The binder covers a mixed surface on a 4Fe-4S dicluster domain-containing protein from a Candidatus Bathyarchaeota archaeon. Target helices supply mostly nonpolar side chains along with some acidic ones, while neighbouring loops add a proline, a phenylalanine and charges of both signs.

Target sequence: MGGGFKPYVNIDRCKGCSICVDVCPVKIFKISTSPNSRGYYYTTIVGGGCVGCRLCEYMCPDFAVYVVEDNL

Starting minibinder, 89 residues: SMEKKMIIIMVKGFKKNVKYEKKEIKKLKDNPKRMKEAEKILKKIEKMVKEADKLAKEVVKTGDKKLMKKVMMMFEKIIMELHKLSDLL

Predicted structure:
């Protein structure tokens, strides 16, 4: 039950390219409907079940999305 | 295979990233030295993505494991150059 991987988004870094939405195999990301303080629509997390592939982290051009392993 | 699917996804992602970064570089118009530096890095990235795309298609066709390792190494180099570009933006 516990353990696994959890995605996070630094909203202030995200500029809304949507690459993470496209590459996620479990489709847990969605672009926001309201902009951040810099005027960008940004990535939100709308689901669970991250599988730890880290594709979103690797491909984020803004270093806004990252994955953390739980149960340390 | 899952590995072939992941390579296809990564190439598509890098192509989208190149288009995205072209737009982001235009935001440096008030700093022409920095803009020129960023354009140089992006041009290098574009060449690497074109080569990786070519090799990725061959990996998908043949399943060649040595070629797959080469493509993955090219992806890491592309990521490193994207990090350098991000430092300018």
């Amino acid at each position: 039950m516990g353990g696994g991987f959890k995605p996070y988004v630094n909203i202030d870094r995200c500029k809304g390219c949507s690459i993470c939405v496209d590459v996620c195999p479990v489709k847990i990301f969605k672009i926001s409907t309201s902009p951040n303080s810099r005027g960008y629509y940004y990535t939100t997390i709308v689901g669970g079940g991250c599988v730890g592939c880290r594709l979103c982290e690797y491909m984020c051009p803004d270093f806004a999305v990252y994955v953390v392993e739980d149960n340390l | 295979s899952m590995e072939k699917k992941m390579i296809i996804i990564m190439v598509k992602g890098f192509k989208k990233n190149v288009k995205y970064e072209k737009k982001e570089i235009k935001k440096l118009k008030d700093n022409p030295k920095r803009m020129k530096e960023a354009e140089k890095i992006l041009k290098k990235i574009e060449k690497m993505v074109k080569e990786a795309d070519k090799l990725a298609k061959e990996v998908v066709k043949t399943g060649d494991k040595k070629l797959m390792k080469k493509v993955m190494m090219m992806f890491e180099k592309i990521i490193m150059e994207l990090h350098k570009l991000s430092d300018l933006l």

All structures and binding outcomes here are computed predictions, and none has been measured.

At the start, the binder's first helix lays Met6, Ile9, Met10 and Phe14 over target Val23, Leu55 and Met59. Further along, binder Lys16, Asn17, Tyr20, Glu24 and Lys27 make polar contacts. From the third helix, His83 and Ser86 reach target Phe63. Each step applies swaps to the binder and is compared with the current lead, the best design so far.

Problem 1. Should you expect G13R/E24K to leave binding intact, or change it?

Solution. Expect a change, much for the worse, so the starting design stays. Binder Gly13 only grazes target Ile19 and Met59, while binder Glu24 forms a salt bridge with target Lys15. The variant cannot be placed reliably, so its contacts are unknown. Arginine may bring a charge too near a nonpolar patch, and lysine may turn an attraction into a repulsion, but the effects cannot be separated.

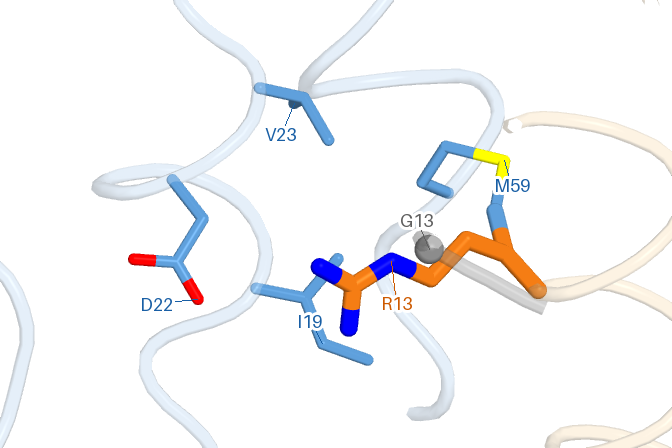
G13R beside target Ile19, Asp22, Val23 and Met59, with the old side chain in gray, the new one in orange and target residues in blue. The close-ups each come from a single predicted structure, whose polar contacts are dashed; the description keeps to bonds found in a majority of the models.

Problem 2. Does G13Y/Y20R hurt or help binding?

Solution. Neither: predicted binding is about the same, and the swaps are not kept. Unlike glycine, binder Tyr13 lies across target Ile19, Asp22, Val23 and Met59, hydrogen bonding to Asp22. Binder Arg20 gives up tyrosine's contact with target Pro61, but stays against Cys17, bonds to the Lys15 backbone and replaces a hydrogen bond to Asp62 with a salt bridge. Nonpolar contacts shift elsewhere too, and gains and losses may cancel.

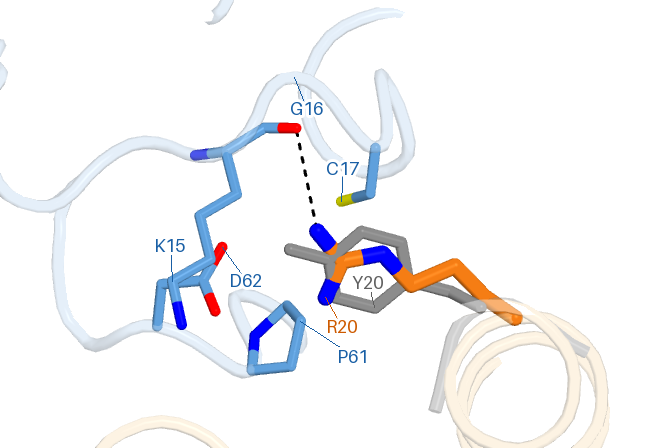
Y20R beside target Lys15, Cys17, Pro61 and Asp62.

Problem 3. How would you characterise the binding outcome of N17I/K27L?

Solution. Predicted binding improves, making this the current lead. Binder Asn17 touches target Ile19 and Pro61 and hydrogen bonds to the Met59 backbone. Isoleucine cannot make that bond and instead nestles against Met59 and Pro61. Binder Leu27 loses lysine's hydrogen bond to target Tyr40 and finds no steady partner. Meanwhile, binder Ile9 reaches target Leu55, and binder Met10 reaches target Tyr58. Added nonpolar contact may outweigh the lost bonds, though neither swap can be credited alone.

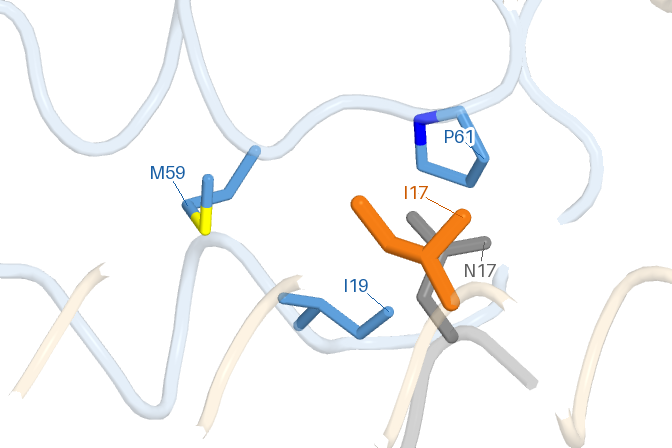
N17I beside target Ile19, Met59 and Pro61.

Problem 4. Up, down or flat: where does binding go after D87L?

Solution. Up, in the prediction, and the swap joins the current lead. Neither aspartate nor leucine at this position on the binder's third helix touches the target consistently in this comparison, so the contacts do not explain the gain.

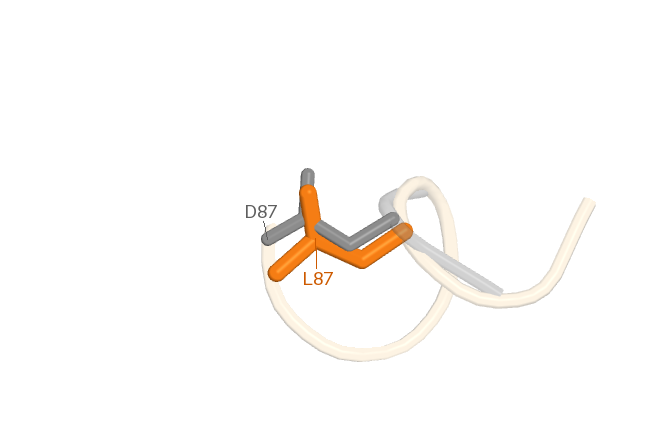
D87L, with no target residue near enough to be drawn.

Problem 5. How would binding shift if the binder took on K16L/E21H?

Solution. It is predicted to weaken, and the pair is dropped. Binder Lys16 rests on target Ile19 and forms a salt bridge with Asp22. Leucine merely touches that aspartate, offering its charge no partner. Binder position 21 only brushes target Pro61 with either side chain. The third helix gains contacts while others disappear, including the packing of binder Tyr20 against target Asp62. The missing salt bridge is a plausible cost, but histidine may contribute.

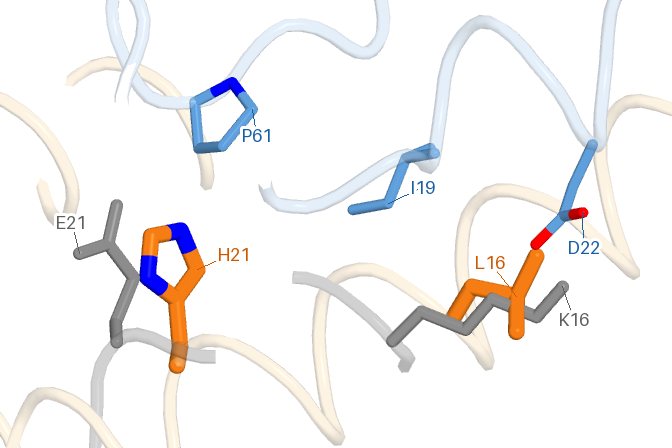
K16L/E21H beside target Ile19, Asp22 and Pro61.

Problem 6. Imagine a binder that differs from the current lead only by I9T/E21H/S86A. How would its affinity compare?

Solution. Its predicted affinity is far lower, so the lead stands. In the lead, binder Ile9 meets target Val23 and Leu55, binder Glu21 skims target Pro61, and binder Ser86 touches target Phe63. Threonine and alanine could loosen the grip of both helices, but no dependable bound structure emerges to show which swap matters.

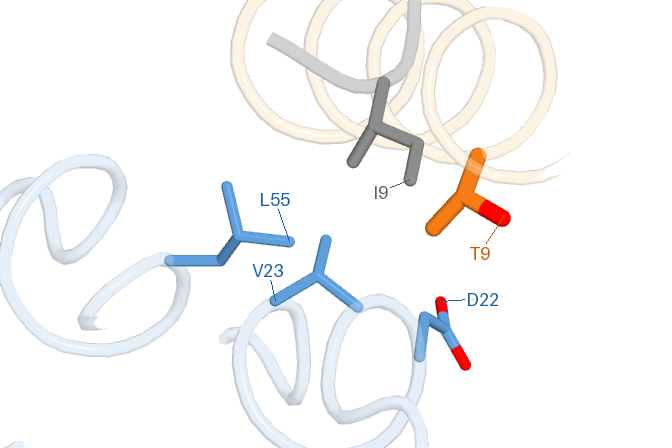
I9T beside target Asp22, Val23 and Leu55.

Problem 7. Should you expect E21H alone to preserve binding, or alter it?

Solution. Expect it to alter binding for the worse, leaving the lead unchanged. Histidine, like glutamate, hardly reaches target Pro61. Binder His83, Ser86 and Leu87 gain contacts, while binder Ile9, Met10 and Ile17 lose theirs with target Leu55, Tyr58 and Pro61, respectively. This suggests a shift toward the third helix that costs this design more than it returns.

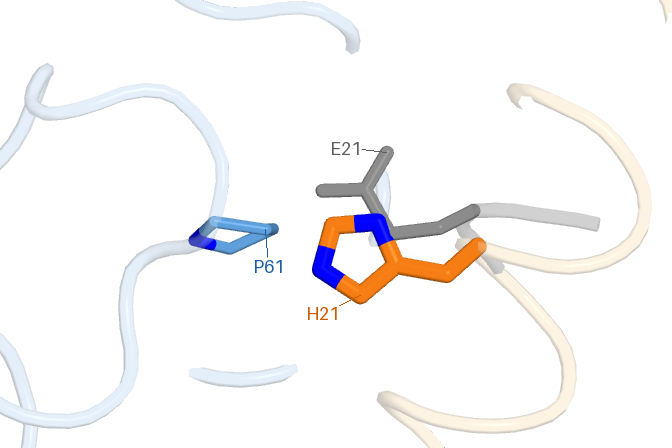
E21H beside target Pro61.

Problem 8. Does I9T/I17N help binding or hurt it?

Solution. It hurts predicted binding badly and is discarded. Binder Thr9 keeps target Val23 but loses Leu55. Binder Asn17 regains its bond to the target Met59 backbone and keeps Ile19, while surrendering isoleucine's packing against Met59 and Pro61. Binder Lys16 adds a bond to target Ser18, but binder Met10 and Leu82 leave target Tyr58 and Phe63. The combined loss of nonpolar contact may be responsible.

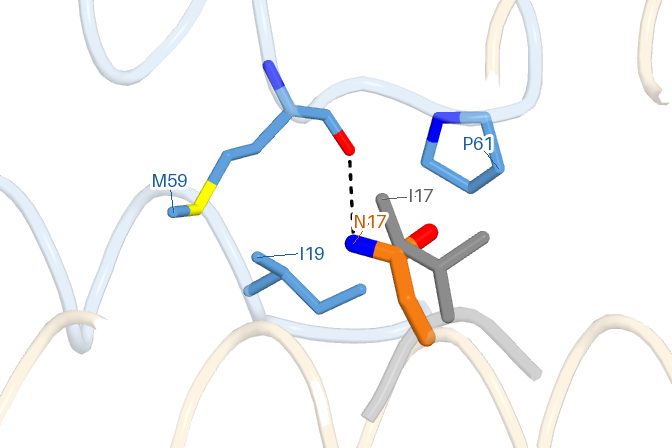
I17N beside target Ile19, Met59 and Pro61.

Problem 9. What is the binding outcome of I9T/K22R?

Solution. Predicted binding is impaired, and neither swap is kept. The smaller, more polar Thr9 of the binder again holds target Val23 without reaching Leu55. Binder position 22 has no lasting target contact as lysine or arginine. The lost Leu55 contact is the visible suspect, although an indirect effect of arginine remains possible.

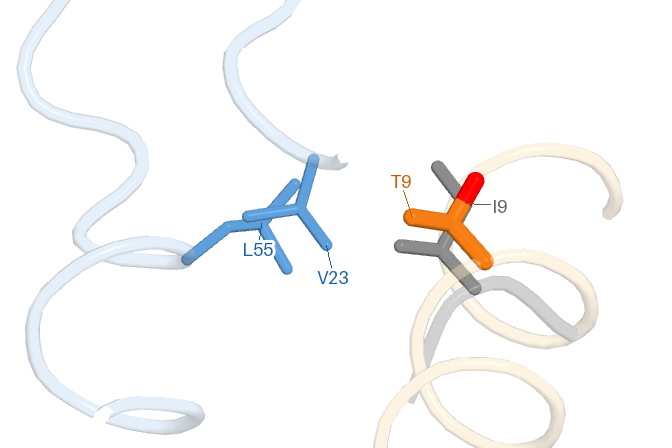
I9T beside target Val23 and Leu55.

Problem 10. Is binding up, down or flat after I17N/E21H?

Solution. Predicted binding is up, and this becomes the current lead. Binder Asn17 again trades packing against target Met59 and Pro61 for the Met59 backbone bond, but now binder His21 settles against that proline. Binder Lys16 bonds to target Ser18, and binder His83 to the target Tyr58 backbone. The gain comes despite lost nonpolar contacts at binder Ile9, Met10 and Leu82, and despite binder Glu24 approaching the like charge of target Asp62.

Histidine alone is unfavorable in step 7, so context matters. Binder positions 17 and 21 lie about one helical turn apart, and asparagine may allow the histidine ring an approach to the proline that isoleucine does not.

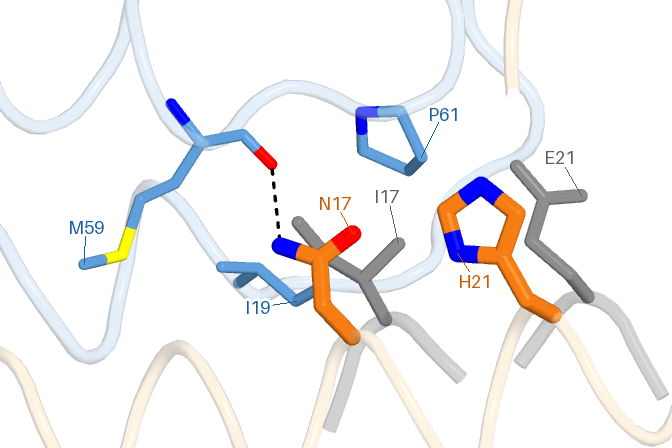
I17N/E21H beside target Ile19, Met59 and Pro61.

Problem 11. How would binding move with N17R/H21L/I79T?

Solution. It is predicted to weaken sharply, so the lead holds. The swaps replace binder Asn17 at the target Met59 backbone, binder His21 on target Pro61, and the third helix's Ile79 on target Tyr58. Arginine may be too long for that backbone bond and threonine too polar for the aromatic ring. With no trustworthy placement of the variant, these remain guesses.

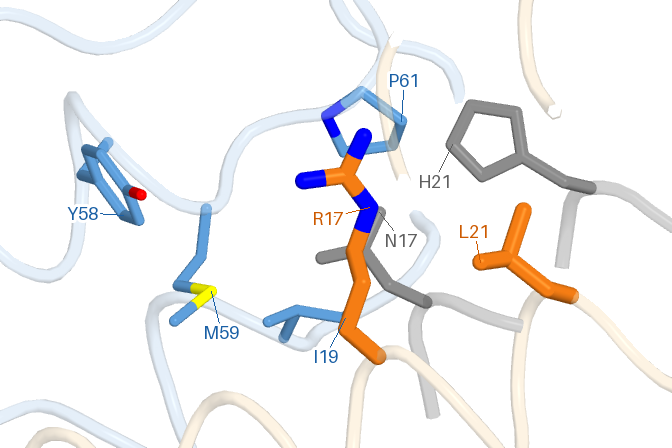
N17R/H21L beside target Ile19, Tyr58, Met59 and Pro61.

Problem 12. Picture the current lead with only E24D/I79L added. How would its affinity compare?

Solution. Its modelled affinity is lower, and the swaps are set aside. Binder Asp24, like glutamate, pairs with target Lys15 and sits near the negative Asp62. Binder Leu79, like isoleucine, leans on target Tyr58. Reach and branching may matter, but the unchanged contacts leave the decline unexplained.

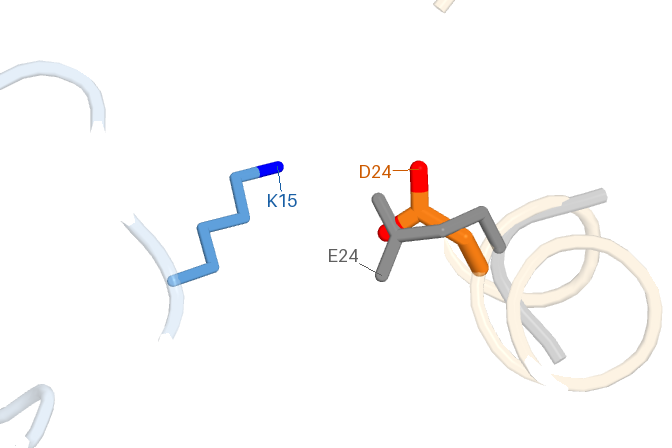
E24D beside target Lys15.

Problem 13. Should K19R/K47R/L89N leave binding intact, or change it?

Solution. The predicted change is for the better, and all three swaps enter the current lead. They lie in the binder's first helix, second helix and terminal loop, respectively, and none makes steady target contact before or after. Binder His21 even eases away from target Pro61. The contacts do not account for this gain.

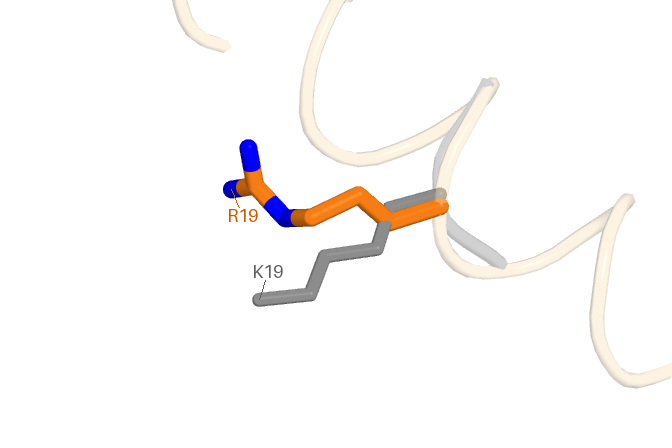
K19R, with no target residue close enough to be shown.

Problem 14. Would Y20L/H21V/I79V hurt or help binding?

Solution. It hurts greatly in the prediction and is not carried forward. Binder Tyr20 lies against target Cys17, Pro61 and Asp62 and hydrogen bonds to the aspartate, which leucine's side chain cannot do. The valines shorten binder positions 21, near target Pro61, and 79, on target Tyr58. Losing both reach and a polar anchor could explain the result, but the variant's bound position is too uncertain to tell.

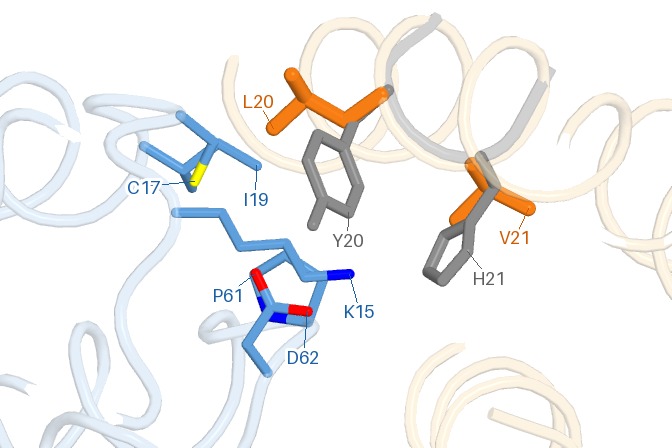
Y20L/H21V laid onto the earlier design's pose, beside target Lys15, Cys17, Ile19, Pro61 and Asp62.

Problem 15. How would you describe binding after I9T alone?

Solution. Predicted binding is essentially unchanged, and the lead keeps isoleucine. Both side chains touch target Val23, though binder Met6 loses target Leu55 in the variant. Unlike in steps 6, 8 and 9, binder Ile9 starts without a Leu55 contact, so threonine may have less to lose. The accompanying swaps could also explain those earlier declines.

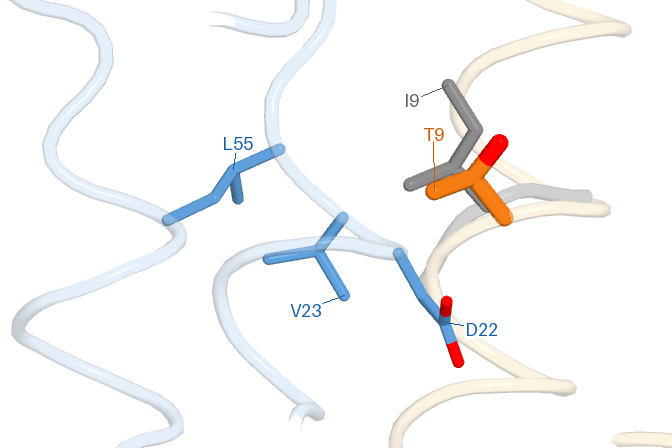
I9T beside target Asp22, Val23 and Leu55.

Problem 16. How would binding shift with Y20F/L87S?

Solution. It is expected to weaken, so the lead is retained. Binder Phe20 keeps target Cys17 and Pro61 and adds Lys15, but lacks the hydroxyl that bonds to Asp62. Binder Leu87 rests on target Phe63 in this lead, whereas serine scarcely reaches it. Either loss could be responsible.

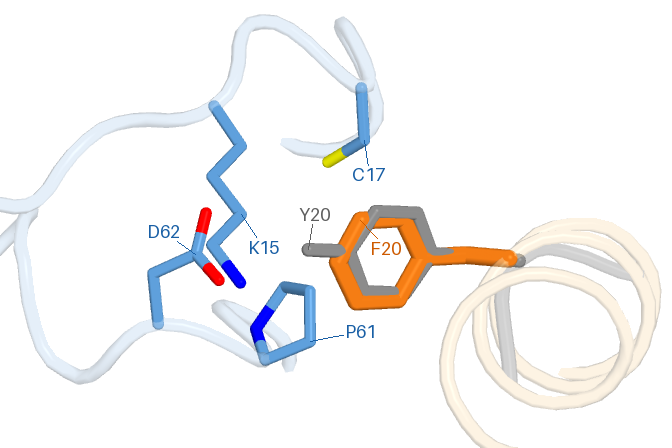
Y20F beside target Lys15, Cys17, Pro61 and Asp62.

The best design overall comes from step 13. It carries K19R/E21H/K27L/K47R/D87L/L89N, with position 17 back at asparagine. Its interface is modelled with confidence, and its predicted binding is far better than the starting design's.

Final sequence: SMEKKMIIIMVKGFKKNVRYHKKEIKLLKDNPKRMKEAEKILKKIERMVKEADKLAKEVVKTGDKKLMKKVMMMFEKIIMELHKLSLLN

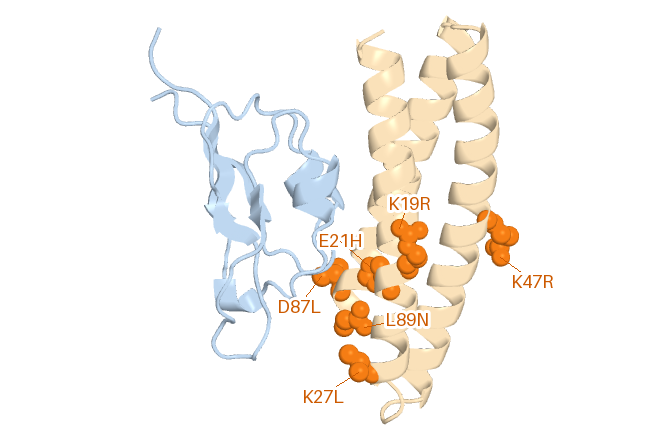
The whole final complex, with the target in pale blue, the binder in pale orange and side chains that differ from the start as orange spheres.

The predictions favor a binder whose first helix covers target Val23, Leu55 and Met59 with nonpolar side chains at positions 6, 9, 10 and 14, although position 9 tolerates threonine in the final design. On the third helix, Ile79, His83, Ser86 and Leu87 cover target Tyr58, Pro61 and Phe63, with the histidine and serine also bonding to the backbone.

They also favor matched polar partners: binder Lys16 for target Asp22, binder Glu24 for target Lys15, and a hydrogen bond donor at binder position 20 for target Asp62. Tyrosine fills that role, and arginine is tolerated alongside G13Y. Near target Met59 and Pro61, binder Asn17 and His21 are favored as a pair.

The predictions argue against combining binder His21 with Ile17. More tentatively, since these swaps come in groups, they argue against arginine at binder positions 13 or 17, removing or reversing the paired charges, and trimming the side chains at 20, 79 and 87.